The target was EthD, an ethyl tert-butyl ether degradation protein from Pseudomonadota: MFIRCAFFQGNVKPGMEDAFNRYIRDNLVPLWTRFPGAQEVRVLRQVESDVADPHFGMVLSVRYPSREAIEIALASEVRMKSKEVSKDMIAMFDGTVFHTVFSADEYALPTD

The starting binder was a nanobody (VHH): QVQLVETGGGLVQAGGSLRLSCAASGSINRNIVMGWFRQAPGKEREFVATITYSGSLTYYADSVKGRFTISRDNGKNMVYLQMHSLKPEDTAIYYCAAIVLFPADDPEQIIYWGQGTQVTVSS

The site centered on a helical stretch of the target, where I72, L74, A75 and M80 offered nonpolar surface among the charged E68, E71, E77, R79 and K83. From the binder's CDR2, T52, L57 and Y59 gathered around target I72, while CDR3 residues I99, L101 and F102 covered target L74 and A75. Binder framework residue F47 lay against target E77.

Numbering is sequential along each chain and follows no antibody scheme. All structures and outcomes here were computed, and none was measured experimentally. Each round mutated the template, meaning the best binder so far, and was compared with it.

Round 1 tried L57Y in CDR2, which was computed to be strongly unfavorable. The leucine had rested against target E68, A69 and I72, and with tyrosine the binder could not be placed reliably. The larger ring may not have fitted against that helix.

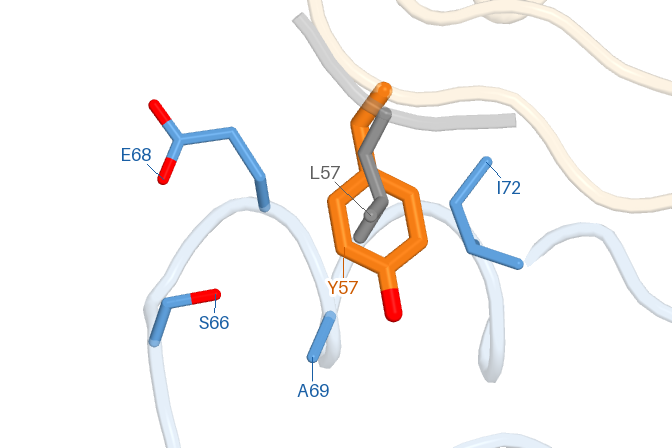
L57Y near target E68, A69 and I72, with the old side chain in gray, the new one in orange and target residues in blue. The close-ups each come from a single predicted structure, whose polar contacts are dashed; only those that persist from model to model count as bonds in the text.

Round 2 combined L57I, F102L and D105E, and scored below the template. Besides the CDR2 leucine, these changed two CDR3 residues, one lying on target L74 and one grazing target V97 and F98. The variant had no dependable bound structure, so the loss could not be traced to any one mutation.

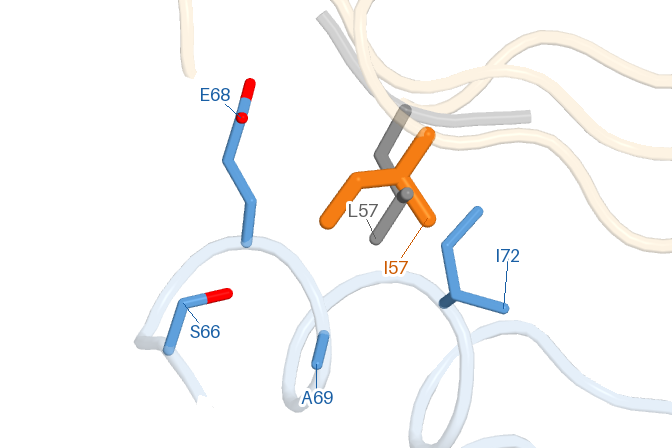
L57I beside target S66, E68, A69 and I72.

In round 3, I51F and T52S in CDR2 gave a predicted gain and became part of the template. F51 brushed target I72, whereas isoleucine had made no lasting contact. S52 kept threonine's contact with target E68 but gave up I72. Binder R30 and Y53 gained backbone hydrogen bonds to target R67 and E71, respectively, and binder T50 replaced V33 against target A75. The pair may have let the loops settle differently, though neither mutation was tested alone.

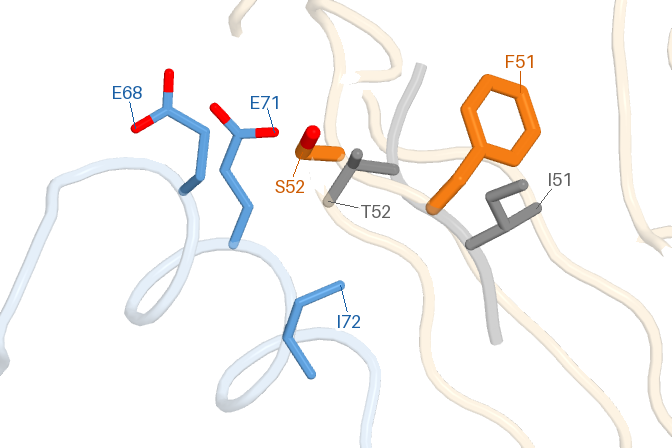
T52S and I51F with target E68, E71 and I72.

With F51Y in round 4, predicted affinity decreased. Both rings only skimmed target I72, so the contacts did not explain the loss. The added hydroxyl may have been poorly accommodated within the binder.

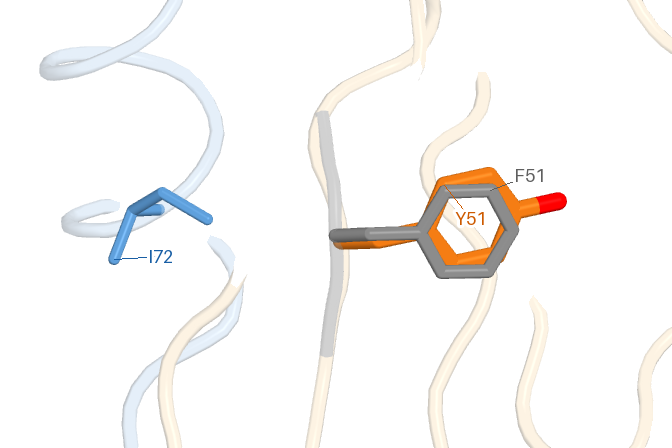
F51Y next to target I72.

Round 5 introduced S52N, V100W and F102S, for a large predicted loss. In the template, binder S52 met target E68, binder V100 made a backbone hydrogen bond to target R79, and binder F102 now lay on target strand residues H99 and V101. No reliable pose emerged for the variant. Added bulk or the loss of an aromatic contact could each have contributed.

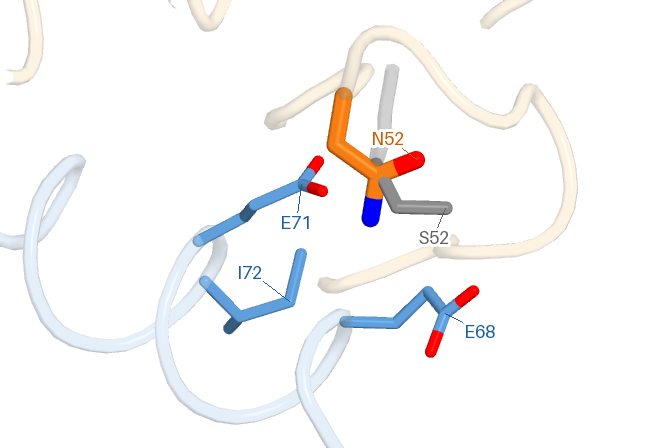
S52N, with the variant overlaid on the earlier design's pose, near target E68, E71 and I72.

S52G, alone in round 6, scored far below the template. Glycine removed the side chain at a position that had touched target E68, and the binding mode became uncertain. Serine may have been needed for that contact or to limit the flexibility of CDR2.

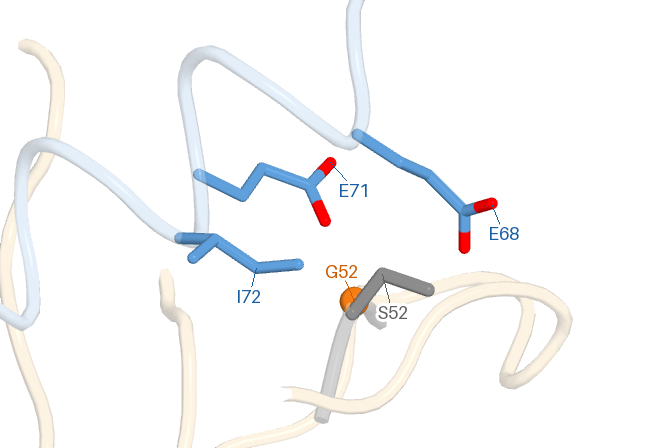
S52G with target E68, E71 and I72.

Round 7 brought together I32Y, S52T and V100K, a set computed to be highly unfavorable. Binder I32 in CDR1 had made no consistent contact, while the other two positions had engaged target E68 and R79. Without a trustworthy model of the new complex, the cause remained open.

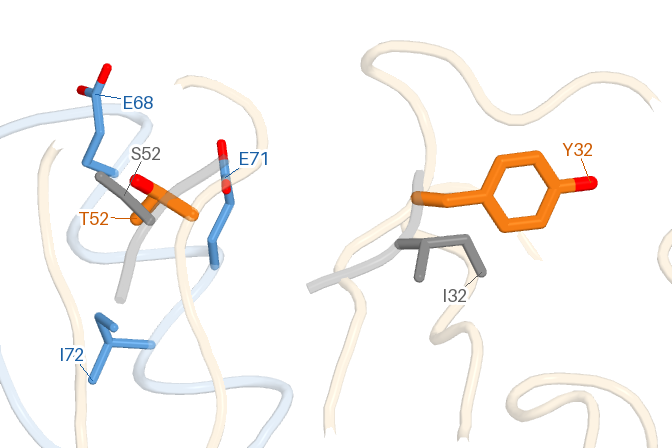
S52T and I32Y, shown with target E68, E71 and I72.

Predicted affinity increased with A104R in round 8, and this CDR3 mutation was carried forward. Neither alanine nor arginine held a steady contact with the target, and binder I111 lost its contact with target M80. The contacts therefore offered no explanation for the gain.

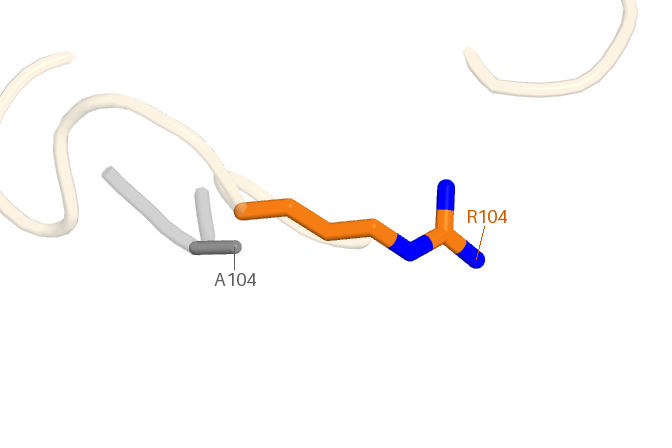
A104R, with no target residue near enough to be drawn.

Round 9 changed CDR3 through V100K, Q109N and I110G, producing a large predicted gain and a new template. N109 made a backbone hydrogen bond to target K83, where glutamine had no stable contact. K100 lost valine's backbone bond to target R79, and G110 lost isoleucine's packing against target R79 and K83. Backbone bonds from binder L101 to target R79 and binder P107 to target K83 also disappeared.

In exchange, binder N31 hydrogen bonded to target R67, and binder F47 and I99 settled against target A75 and L74, respectively. Loosening CDR3 from target R79 may have allowed a better fit on the nonpolar patch, but the credit belonged to the three mutations together.

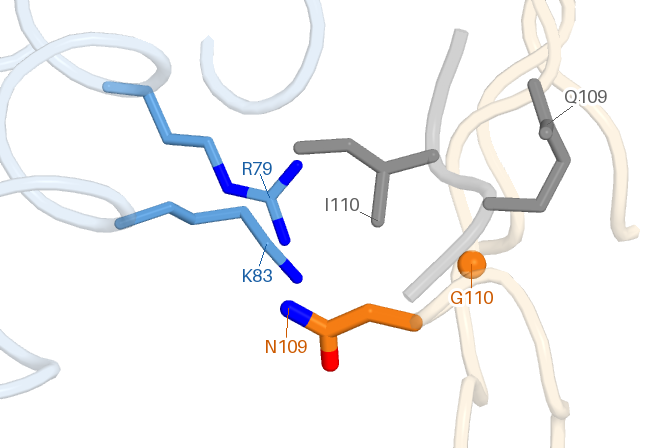
I110G and Q109N near target R79 and K83.

In round 10, F51G, Y53R and F102Q scored far below the template. R53 kept the backbone bond to target E71 and added a salt bridge with it, but also sat near the positive target R67, which lost its hydrogen bonds to binder R30 and N31. Q102 only grazed target H99, where phenylalanine had covered H99 and V101, and position 51 stayed marginal to target I72. The salt bridge apparently could not offset the other changes, which included the removal of three aromatic rings.

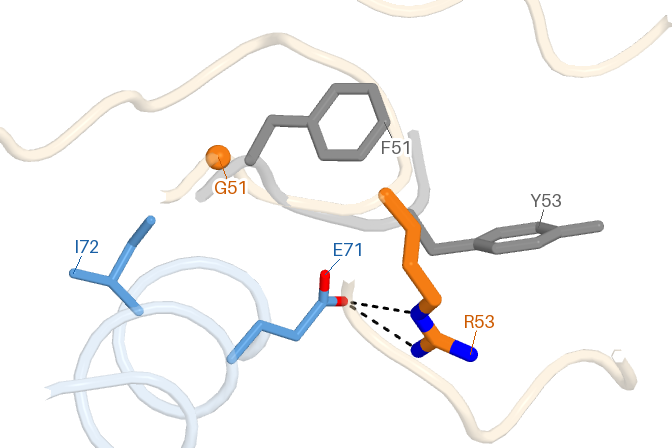
Y53R and F51G with target E71 and I72.

Round 11 tested F51I, P103W and N109D, and predicted affinity decreased sharply. W103 retained proline's packing on target H99 and added a backbone hydrogen bond, D109 lost the backbone bond to target K83, and I51 still brushed target I72. New contacts formed with target S76, T96 and T100, but binder I99 left target L74 and binder R104 left target F98. The shifted interface seemed a poorer fit despite its additions.

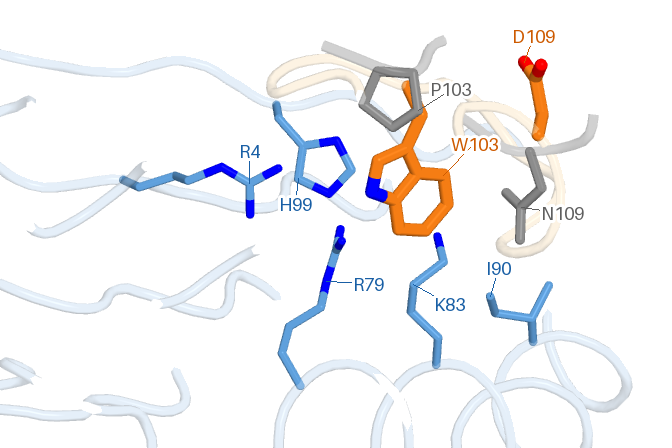
P103W and N109D among target R4, R79, K83, I90 and H99.

S54N in round 12 left predicted affinity essentially unchanged, and the template was kept. Serine had scarcely reached target E68, whereas asparagine lay against it and formed a hydrogen bond. That bond may only have repaid the cost of displacing water from the polar groups.

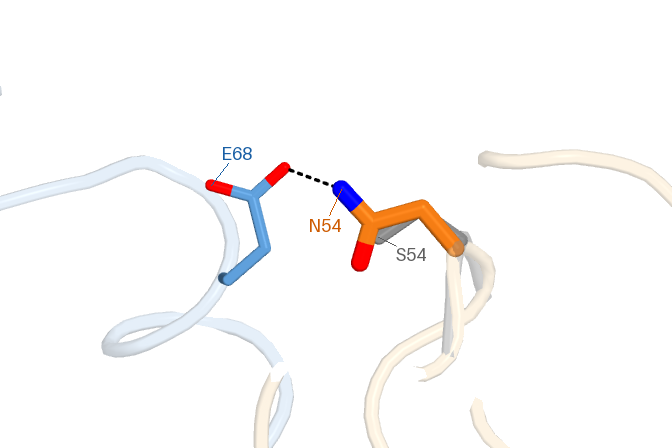
S54N beside target E68.

Round 13 paired Y59L with N109Y, scored about level with the template and was not adopted. Leucine preserved tyrosine's contacts with target P36 and I72, suggesting that an aliphatic side chain could serve there. Y109 traded the backbone bond to target K83 for packing on target K87, and binder S52 gained contact with target E71.

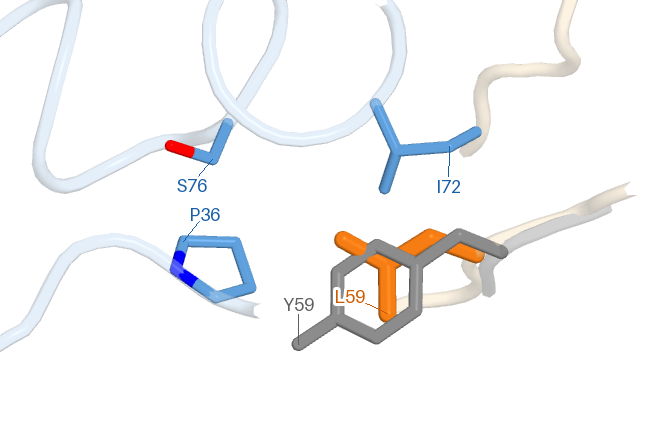
Y59L with target P36, I72 and S76.

The mutations of round 14, S52I, K100I and P107E, brought a large predicted loss. Of the replaced residues, only S52 had consistently touched the target, at E68, and the variant could not be positioned with confidence. Crowding by the branched isoleucine at 52 was plausible, though the CDR3 mutations could also have disturbed their loop.

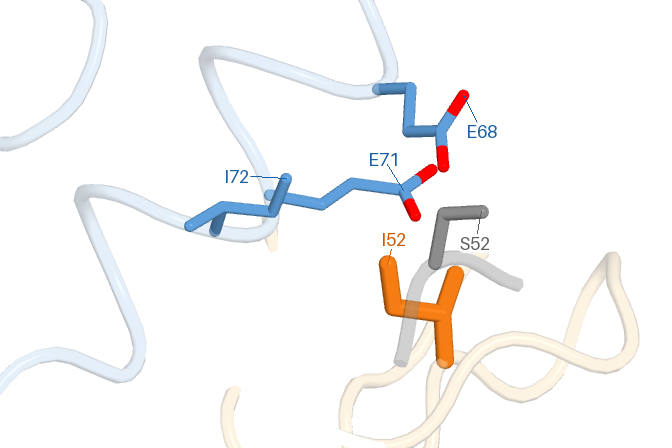
S52I near target E68, E71 and I72.

Round 15 made the single mutation Y53E, which was computed to be unfavorable. The backbone hydrogen bond to target E71 survived, so no lost contact accounted for the result. A carboxylate may have been unwelcome near the acidic target E68 and E71, or the ring may have supported CDR2.

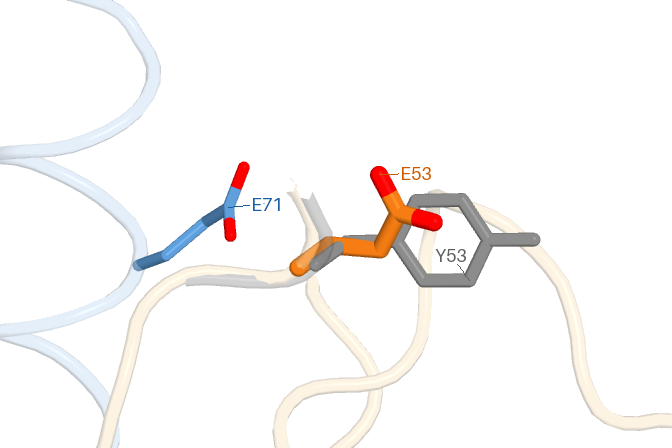
Y53E next to target E71.

With N31W, F51W and N109Y in round 16, predicted affinity decreased steeply. W31 lost the hydrogen bond to target R67, W51 remained at the fringe of target I72, and Y109 lay on target K83 and K87 without the backbone bond. CDR3 gained contacts with target T96, V97 and T100 but left F98. Since N109Y had been tolerated alongside Y59L, the tryptophans were the likelier cause.

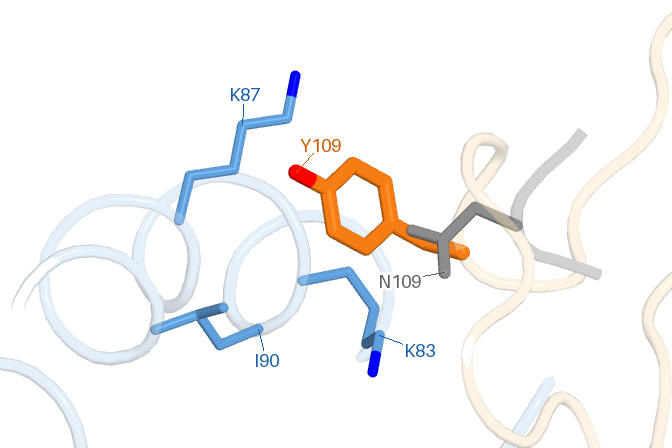
N109Y with target K83, K87 and I90.

Round 17 tried S56K, which was computed to be neutral and was not carried forward. Lysine rested on target E68, which serine had only skimmed, and binder S54 gained a hydrogen bond to the same glutamate. As in round 12, more contact with this acidic residue brought no clear benefit.

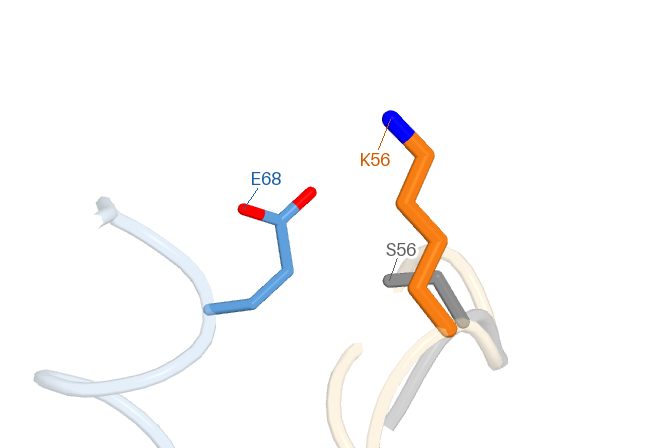
S56K beside target E68.

P103G in round 18 caused a large predicted loss. Proline had sat against target H99, which glycine hardly reached. Although binder N109 gained packing on target K83, binder F47, I99 and I111 lost theirs on target A75, L74 and K83, respectively. Such widespread changes suggested that the rigid proline held CDR3 in shape as well as supplying a contact.

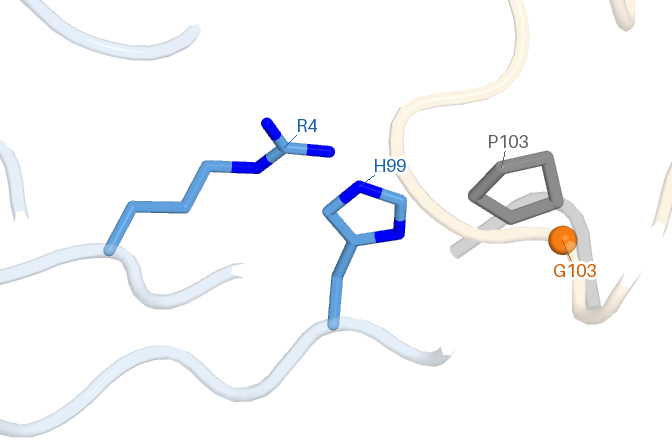
P103G near target R4 and H99.

Round 19 restored three starting residues through S52T, R104A and N109Q, and scored below the template. T52 touched target E71 and I72 as well as E68, while binder L57 lost target I72, perhaps displaced by the extra methyl group. A104 lay on target F98, as arginine by then did, and Q109 lost the backbone bond to target K83. Their separate effects were not resolved.

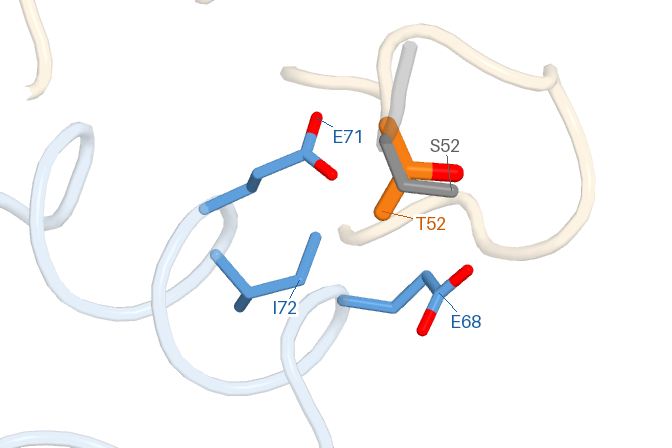
S52T with target E68, E71 and I72.

The best design was the template from round 9, which carried I51F, T52S, V100K, A104R, Q109N and I110G and scored far above the starting nanobody: QVQLVETGGGLVQAGGSLRLSCAASGSINRNIVMGWFRQAPGKEREFVATFSYSGSLTYYADSVKGRFTISRDNGKNMVYLQMHSLKPEDTAIYYCAAIKLFPRDDPENGIYWGQGTQVTVSS

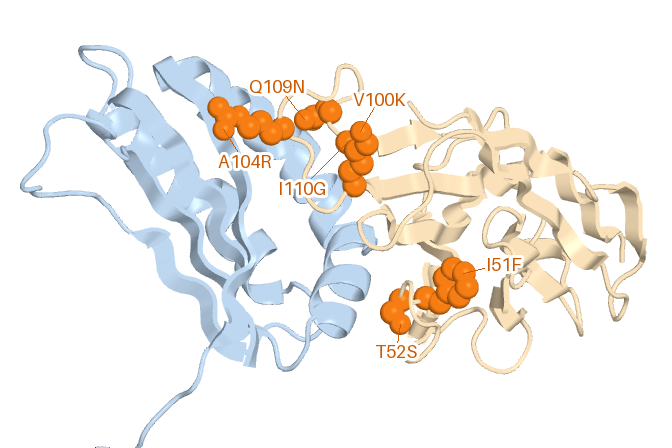
The final complex, with the target in pale blue, the binder in pale orange and side chains that differ from the start as orange spheres.

The predictions favored a binder that covered the target's nonpolar helical surface and reached the neighboring strand. Binder T50, L57 and Y59 surrounded target I72, while binder F37, F47, I99, L101 and I111 covered target L74, A75 and M80 between them. Binder F102 and P103 lay on target H99, with F102 extending to target V101. Hydrogen bonds joined binder R30 and N31 to target R67, binder Y53 to target E71 and binder N109 to target K83, mostly through backbone atoms.

On the binder, single mutations supported phenylalanine over tyrosine at 51, serine over glycine at 52, tyrosine over glutamate at 53, leucine over tyrosine at 57, proline over glycine at 103 and arginine over alanine at 104. Grouped mutations favored keeping K100, N109 and G110 together. Less directly, they pointed to a small side chain at 52, an aromatic ring at 102 and a compact polar residue at 31, with leucine apparently acceptable at 59. Added polar contacts around target E68 earned no clear predicted gain. The changes to avoid, on these predictions, were glycine at 52 or 103, extra bulk where CDR2 met the helix, and an acidic side chain at 53.